# Tuning a minibinder against a Segatella copri helix-turn-helix protein

The target is a helix-turn-helix domain-containing protein from Segatella copri, possibly just one domain of it: MECVEDNACLELQDEELDDKKETLQSLRSERRQKIVREKLDEWCAAKGYRDTSLNMITLSRSLNISRYELSRYLSSCLNTTFRPWLAEVRFEAAKKMMLDNPDFGNDIISAECGFSSRTHLYRMFKEKEGCSPTAWREKNC

The starting design is a 66-residue minibinder: QVTLSREEYEELAEKYGPEVVEEAIENVEGDMSPSDMLNLIRNNAEEMAEERQEAADRAAAAAEQQ

Predicted starting complex, target first:
């Protein structure tokens, strides 16, 4: 194979190394994003959102990732921040639980989906759907 | 040291209040990219604001029962 000869040749080799380095960095980032997504999916399937004391520190610890990596994933991949993200997760869980369990009262839904109170649940439904949880259930269940 | 642009600070302070933003800034560690730092500040401010809202909800509910 030819030896490196002059500045133009060295510059071309440096440019190719820079491109390869950027490609490897992009592949590493995509791998990390997949790992975080899978951890969050498993955590949601295990109903981790039920923990009313959850915050970014405790979630990142339970997933064994840093707060910075979690924050970056939410921002870059989901275009959101932690609290709106968690609210959406809990809201979707509440709707699913209501559909699956038409006889559950709002106090049960609130507790099982990690809302701090029935007032919190009411506020979320009013914000997301424009109606109370009871009204939503009557319309959709 | 954490540095926000004037516009970034004012946006966050208008939404969450300056006291929340200043405390959120103090909770950020200094060795990170500017975008990671802004994201963490935003998350800290949102967390503090939500905790205050939830406490107010609980206090209001307790007062009504008495």
């Amino acid at each position: 194979m030819e030896c490196v000869e002059d500045n133009a040749c060295l510059e071309l080799q440096d440019e190719e190394l820079d491109d390869k380095k950027e490609t490897l960095q992009s592949l590493r980032s995509e791998r990390r994003q997949k790992i975080v997504r899978e951890k969050l999916d498993e955590w949601c399937a295990a109903k981790g959102y039920r923990d009313t004391s959850l915050n970014m520190i405790t979630l990142s610890r339970s997933l064994n990732i840093s707060r910075y990596e979690l924050s970056r994933y939410l921002s870059s991949c989901l275009n959101t921040t932690f609290r709106p993200w968690l609210a959406e997760v809990r809201f979707e869980a509440a709707k699913k639980m209501m559909l699956d369990n038409p006889d559950f009262g709002n106090d049960i839904i609130s507790a099982e989906c990690g809302f701090s109170s029935r007032t919190h649940l009411y506020r979320m439904f009013k914000e997301k759907e424009g109606c109370s949880p009871t009204a939503w259930r009557e319309k959709n269940c | 040291q954490v540095t926000l642009s004037r516009e970034e600070y004012e946006e966050l302070a208008e939404k969450y209040g300056p006291e929340v933003v200043e405390e959120a800034i103090e909770n950020v560690e200094g060795d990170m990219s500017p975008s990671d730092m802004l994201n963490l500040i935003r998350n800290n401010a949102e967390e503090m604001a939500e905790e205050r809202q939830e406490a107010a909800d609980r206090a209001a509910a307790a007062a009504e029962q008495q």

The target site is mostly helical and rich in arginine. One part includes Met56, Arg67, Tyr68, Ser71, Arg72 and Ser75. A second runs from Thr81 to Pro84, and a third from Ser116 to Arg123. The binder meets it mainly through helix 3.

All structures and outcomes here are computational predictions, not measurements. Each design mutates the incumbent, the best design so far, and is compared with it.

## 1. E8Q + Q53R

Problem: Binder Glu8, in helix 1, has no lasting target contact, while Gln53, in helix 3, rests against target Arg123. Is E8Q + Q53R good or bad for predicted binding?

Solution: Bad. The design has no reliable bound arrangement, so its contacts cannot show which mutation is responsible. The starting design stays.

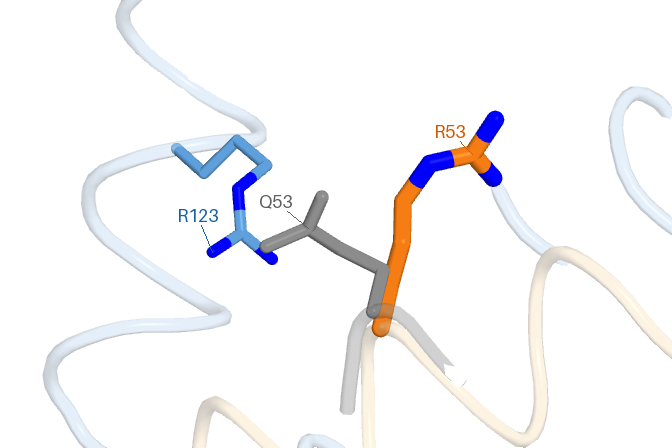
Q53R beside target Arg123, with the old side chain gray, the new one orange and target residues blue. Here and below, any dashes link polar atoms that lie close in one sampled model; a bond that most other predictions lack is treated as absent in the text.

## 2. E29F + D36Y + E50D

Problem: The binder's loop residue Glu29 grazes target Tyr68. In helix 3, Asp36 forms a salt bridge with target Arg72, and Glu50 bridges to target Arg123 while touching Arg83. Would you keep this variant or drop it?

Solution: Drop it; predicted binding suffers. Its placement is uncertain. Removing one acid and shortening another may weaken the pairing with target arginines.

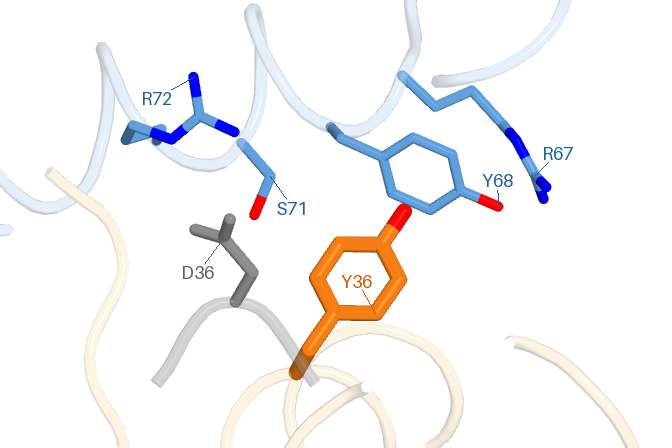
D36Y, overlaid on the earlier pose, with target Arg67, Tyr68, Ser71 and Arg72.

## 3. N43S + E47I

Problem: In binder helix 3, Asn43 touches target Met56 and hydrogen-bonds to Ser71 and the Phe82 backbone. Binder Glu47 pairs with target Arg83. Evaluate N43S + E47I: better binder, worse binder, or equivalent?

Solution: A worse predicted binder, with no dependable pose, so it is discarded. Serine may be too short for asparagine's bonds, and isoleucine cannot form a salt bridge.

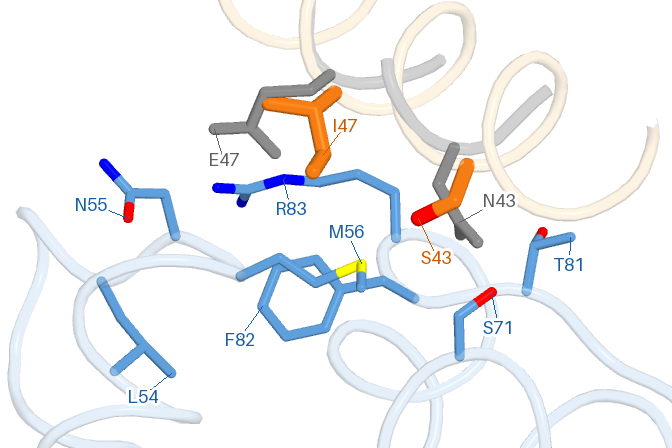
N43S + E47I, overlaid on the earlier pose, with target Met56, Ser71, Phe82 and Arg83.

## 4. L40M + E54Q

Problem: On binder helix 3, Leu40 leans against target Tyr68, and Glu54 brushes target Ser116 and His120. Good or bad for modelled binding?

Solution: Good, and this becomes the incumbent. Met40 reaches target Arg67 as well as Tyr68, while Gln54 only skims target Ser116. Methionine's longer, flexible chain may fit this surface better, though neither mutation is tested alone. The gain comes despite binder Glu50 losing its bridge to target Arg123.

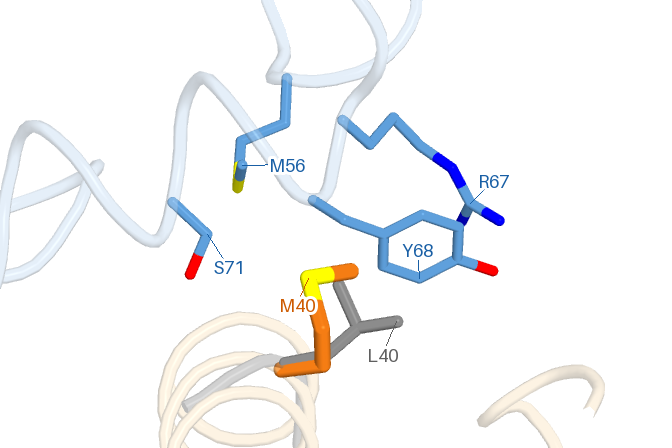
L40M among target Met56, Arg67, Tyr68 and Ser71.

## 5. M32L + M37Q

Problem: Binder Met32 lies against target Tyr68 from a loop, and Met37, in helix 3, has no regular partner on the target. Keep or drop?

Solution: Keep it; predicted binding improves. Leu32 still meets Tyr68, and Gln37 stays out of contact. Binder Asp36 and Arg42 now pack against target Arg72 and Thr81, respectively, which suggests a small resettling of the interface that either mutation could cause.

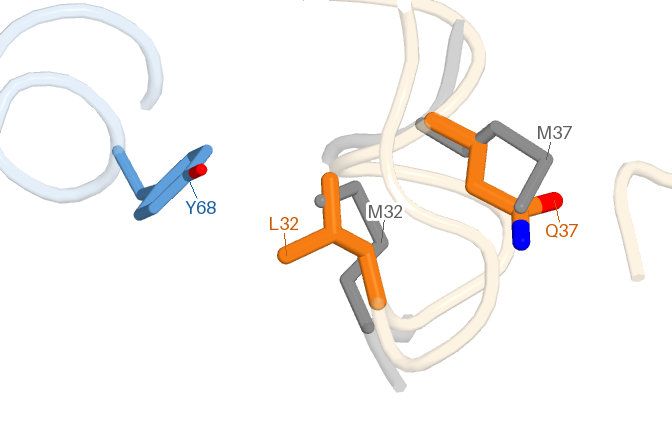
M32L + M37Q, shown with target Tyr68.

## 6. E47M + Q53D

Problem: Binder Glu47 makes a salt bridge with target Arg83, and binder Gln53 touches target Arg123. Is E47M + Q53D better, worse, or equivalent?

Solution: Predicted binding is far worse, and the incumbent stays. No convincing complex emerges. Methionine cannot balance the charge of Arg83, and a new acid farther along the helix apparently does not compensate.

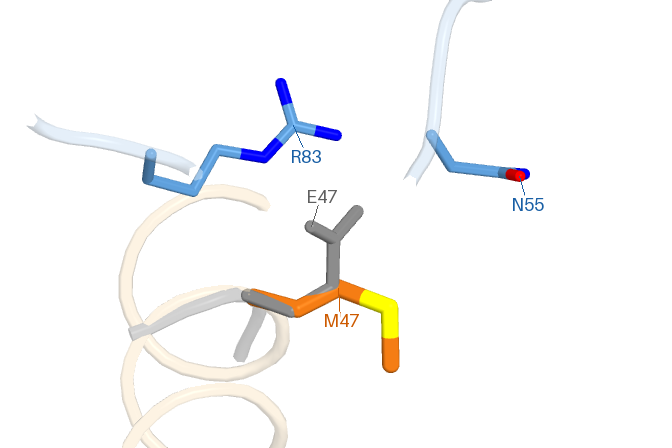
E47M near target Asn55 and Arg83.

## 7. E29L + D57E

Problem: In the incumbent, Glu29 pairs with target Arg67 and hydrogen-bonds to Tyr68. Binder Asp57, in helix 3, touches target Thr119 and bridges to Arg123. Good or bad for binding?

Solution: Bad, by a large predicted margin, so it is dropped. The pose is unresolved. Glutamate keeps aspartate's charge but adds a carbon, which may misplace the acid. Losing the polar contacts of Glu29 could also contribute.

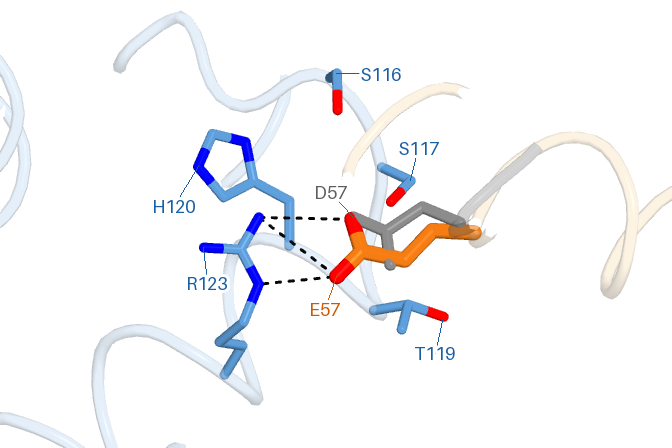
D57E with target Thr119, His120 and Arg123.

## 8. E46K + E50K + Q53K

Problem: Binder Glu46, in helix 3, hydrogen-bonds to target Thr81 and sits against Thr81, Arg83 and Pro84. Binder Glu50 and Gln53 touch target Arg83 and Arg123, respectively. Would you keep this variant?

Solution: Drop it; computed binding suffers badly, and the binder cannot be placed with confidence. A row of positive lysines facing the target's arginines probably turns attraction into repulsion.

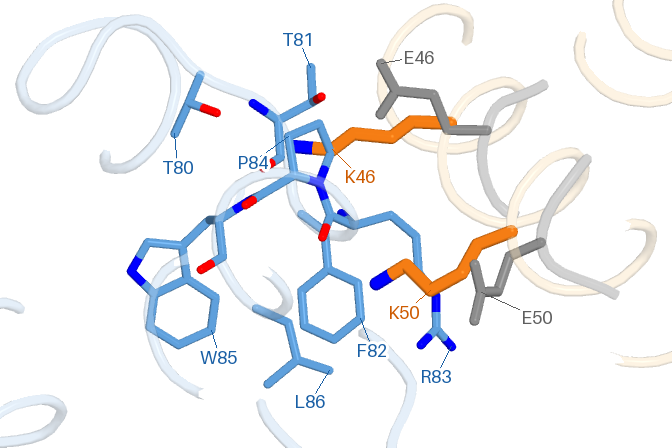
E46K + E50K, overlaid on the earlier pose, with target Thr81, Arg83 and Pro84.

## 9. E50R + D57N

Problem: Binder Glu50 lies along target Arg83, while binder Asp57 contacts target Thr119 and pairs with Arg123. Evaluate E50R + D57N: better, worse, or equivalent?

Solution: A much worse predicted binder, lacking a trustworthy pose. The incumbent holds. Reversing one negative charge and neutralizing another likely suits this basic surface poorly, even though asparagine keeps aspartate's shape.

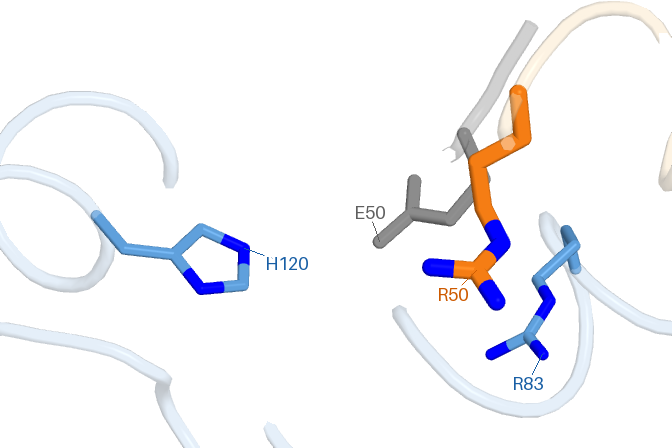
E50R beside target Arg83 and His120.

## 10. N39L + N43I + E47W

Problem: Binder Asn39, in helix 3, hydrogen-bonds to target Ser75. Binder Asn43 meets target Met56, Thr81 and the Phe82 backbone, and binder Glu47 pairs with target Arg83. Good or bad for predicted binding?

Solution: Very bad, and the design is set aside. No clear binding mode appears. These hydrophobic replacements may cover polar target groups without restoring their bonding partners.

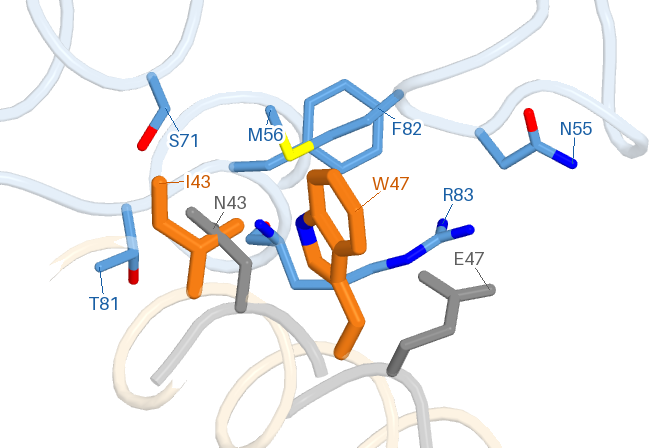
N43I + E47W, overlaid on the earlier pose, with target Met56, Thr81, Phe82 and Arg83.

## 11. E46L + E47R

Problem: Binder Glu46 bonds to target Thr81 and touches Arg83 and Pro84. Its neighbor Glu47 forms a salt bridge with target Arg83. Keep or drop?

Solution: Drop it; expected binding falls sharply. The bound geometry is uncertain, but a plausible cause is that binder Arg47 would face target Arg83 just as the adjacent acid disappears.

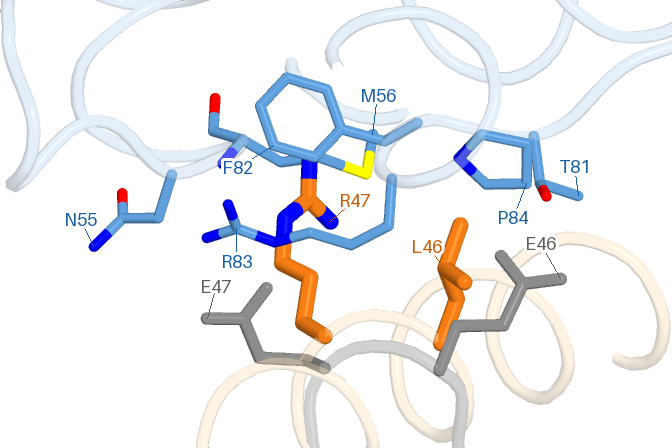
E46L + E47R, overlaid on the earlier pose, with target Thr81, Arg83 and Pro84.

## 12. N39D + E47N

Problem: Binder Asn39 hydrogen-bonds to target Ser75, and binder Glu47 pairs with target Arg83. Is N39D + E47N a better binder, a worse one, or equivalent?

Solution: Worse in the prediction, so the incumbent remains. Asp39 keeps the Ser75 bond, and Asn47 hydrogen-bonds to Arg83. Binder Glu50 and Gln54 gain contacts, while binder Arg42 leaves target Thr81. Trading a salt bridge for a neutral partner may cost more than those gains return.

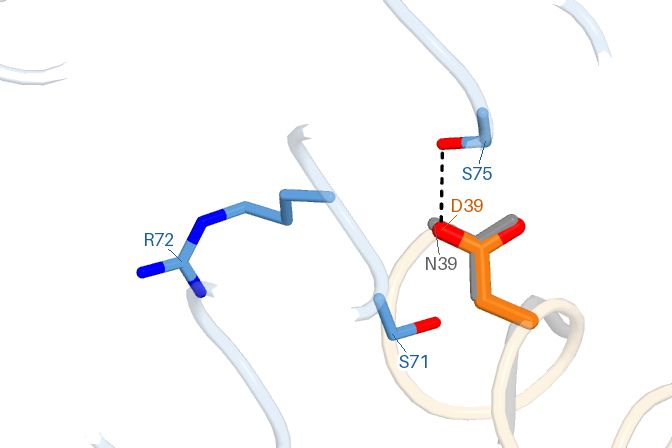
N39D with target Ser71, Arg72 and Ser75.

## 13. Q53R + A61D

Problem: Binder Gln53 rests on target Arg123. Ala61, near the end of binder helix 3, makes no consistent contact. Good or bad for computed binding?

Solution: Good, and both mutations carry forward. Asp61 hydrogen-bonds to target Ser117 and Thr119, whose hydroxyls suit a carboxylate. Arg53 touches Arg123 despite their like charges. Binder Glu50 regains its bridge to Arg123, and binder Gln54 and Asp57 meet target His120, though some packing at target Thr81 and Arg83 is lost. Since Q53R also appears in the losing design 1, Asp61 is the likelier source, but it is never tested alone.

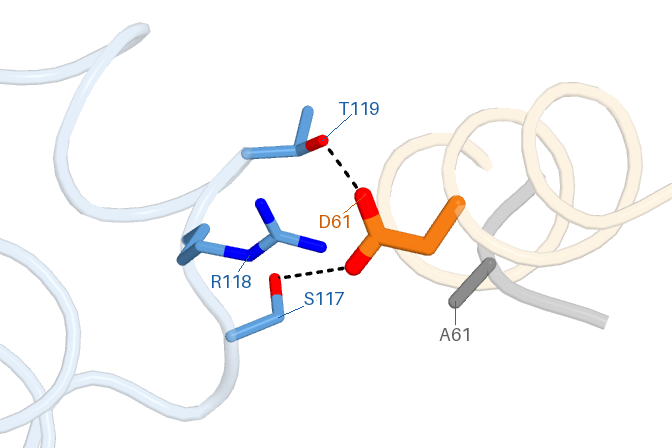
A61D beside target Ser117, Arg118 and Thr119.

## 14. L32M + N43D

Problem: Binder Leu32 touches target Tyr68. Binder Asn43 nestles against target Met56 and Thr81 and bonds to the Phe82 backbone. Would you keep this variant or drop it?

Solution: Drop it; predicted binding suffers greatly. Those contacts survive, Asp43 adds a bond to target Ser71, and binder Asp36 loses its packing against target Arg72. That hardly explains so large a loss. Partly burying a charge at position 43 may be costly, and L32M also undoes part of design 5.

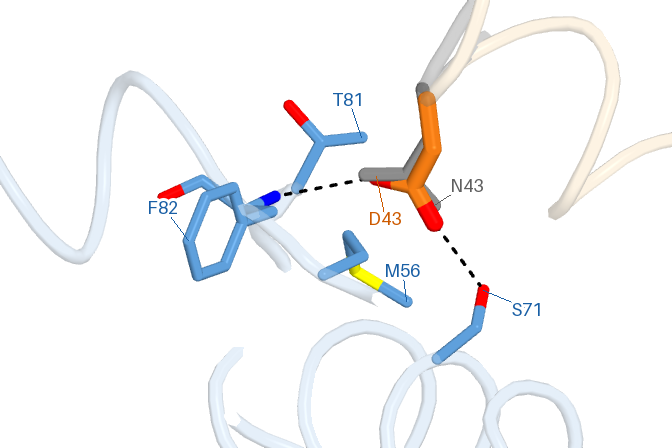
N43D among target Met56, Ser71, Thr81 and Phe82.

## 15. E29M + D57L

Problem: Binder Glu29 engages target Arg67 and Tyr68. Binder Asp57 sits against target Thr119 and His120 and bridges to Arg123. Evaluate E29M + D57L: better, worse, or equivalent?

Solution: Modelled binding is far worse, with no credible pose, and the incumbent stays. Leucine is roughly aspartate's shape but offers Arg123 no charge, which may matter alongside the change in the loop.

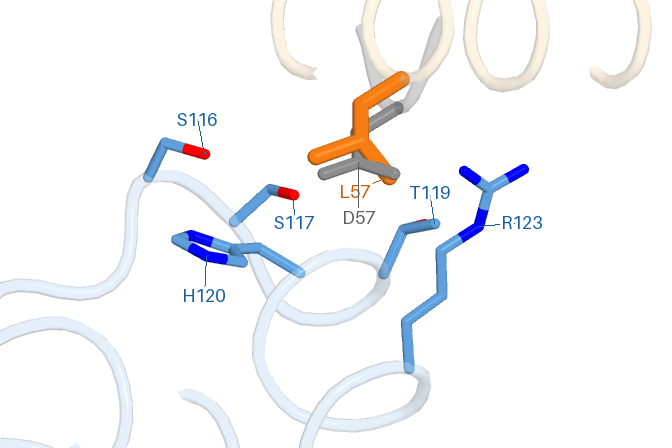
D57L with target Thr119, His120 and Arg123.

## 16. E26R + E29S

Problem: Binder Glu26, in helix 2, has no stable target contact. Binder Glu29 bridges to target Arg67 and hydrogen-bonds to Tyr68. Good or bad for predicted binding?

Solution: Good, giving a new incumbent. Neither Arg26 nor Ser29 holds on to the target, so the contacts do not explain the gain. Glu29 appears dispensable, which shifts suspicion toward position 57 in designs 7 and 15.

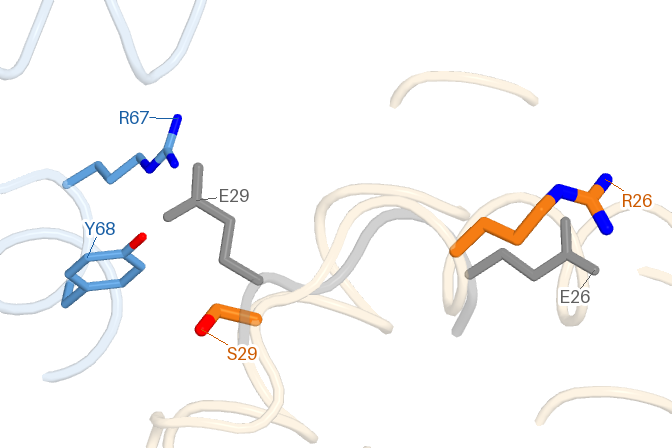
E26R + E29S, shown with target Arg67 and Tyr68.

## 17. E7Q + E46G

Problem: Binder Glu7, in helix 1, makes no persistent contact, and binder Glu46 currently leans on target Pro84. Keep or drop?

Solution: Either way; predicted binding hardly shifts, so the incumbent stays. Gly46 only grazes target Arg83. Binder Arg42 picks up target Thr81, while binder Asn43 and Gln54 let go of target Ser71 and His120, respectively. The Glu46 side chain seems to add little overall.

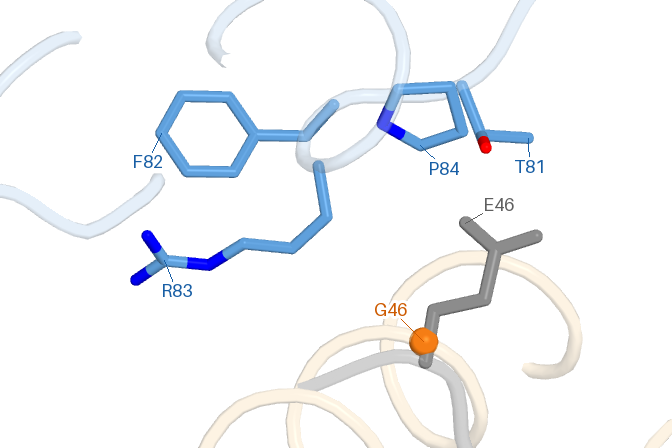
E46G beside target Thr81, Phe82, Arg83 and Pro84.

## 18. D36M + R53A + Q65R

Problem: Binder Asp36 packs and pairs with target Arg72, and binder Arg53 sits close to target Arg123. Gln65, at the tip of binder helix 3, brushes target Arg118. Better binder, worse binder, or equivalent?

Solution: A better predicted binder, and the new incumbent. Met36 spans target Tyr68 and Arg72, Ala53 scarcely reaches Arg123, and Arg65 has no lasting contact. Binder Asn39 gains hydrogen bonds to target Ser71. Broader packing and relief of repulsion may together outweigh the lost salt bridge.

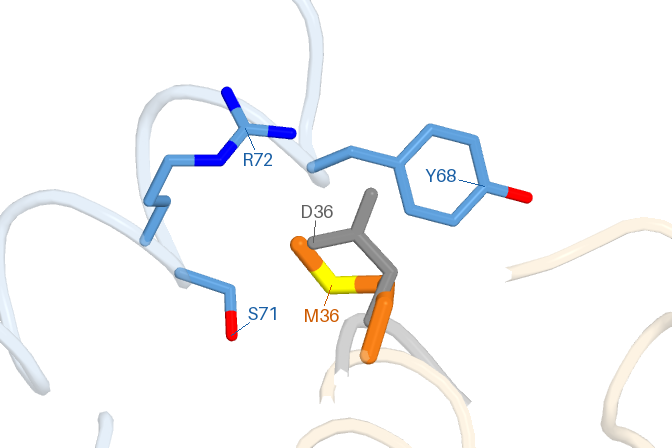
D36M with target Tyr68, Ser71 and Arg72.

## The final design

Design 18 is the best overall: QVTLSREEYEELAEKYGPEVVEEAIRNVSGDLSPSMQLNMIRNNAEEMAEERAQAADRAADAAERQ

It carries E26R + E29S + M32L + D36M + M37Q + L40M + Q53A + E54Q + A61D + Q65R. Its predicted binding is far better than the starting design's, and its interface is modelled with confidence.

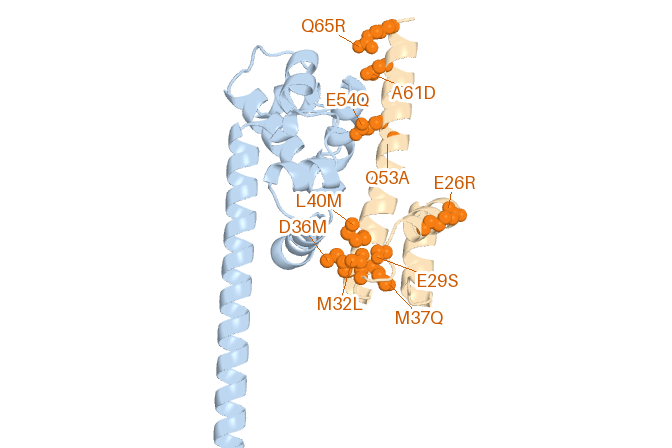
The final complex, with the target pale blue, the binder pale orange and side chains that differ from the start as orange spheres.

## What this target wants

Around target Tyr68, the predictions favor nonpolar, nonaromatic side chains. Binder Leu32, Met36 and Met40 gather around the tyrosine, and the methionines extend the packing to target Met56, Arg67 and Arg72.

In the middle, they favor neutral hydrogen bonders. Binder Asn39 and Asn43 bond to target Ser71, and Asn43 also holds the target's Phe82 backbone. Every design replacing Asn43 fares worse, even with similarly shaped aspartate.

Farther along, they favor acids: binder Glu47 for target Arg83, binder Glu50 and Asp57 for target Arg123, and binder Asp61 for target Ser117 and Thr119. Binder Gln54 adds packing against target Ser116 and His120.

Mutations always come in groups here, so single-position lessons are inferences. Still, the predictions argue against removing, reversing or resizing the acids at binder positions 47, 50 and 57. Other acids are negotiable, since designs giving up Glu29, Asp36 or Glu46 can hold level or improve.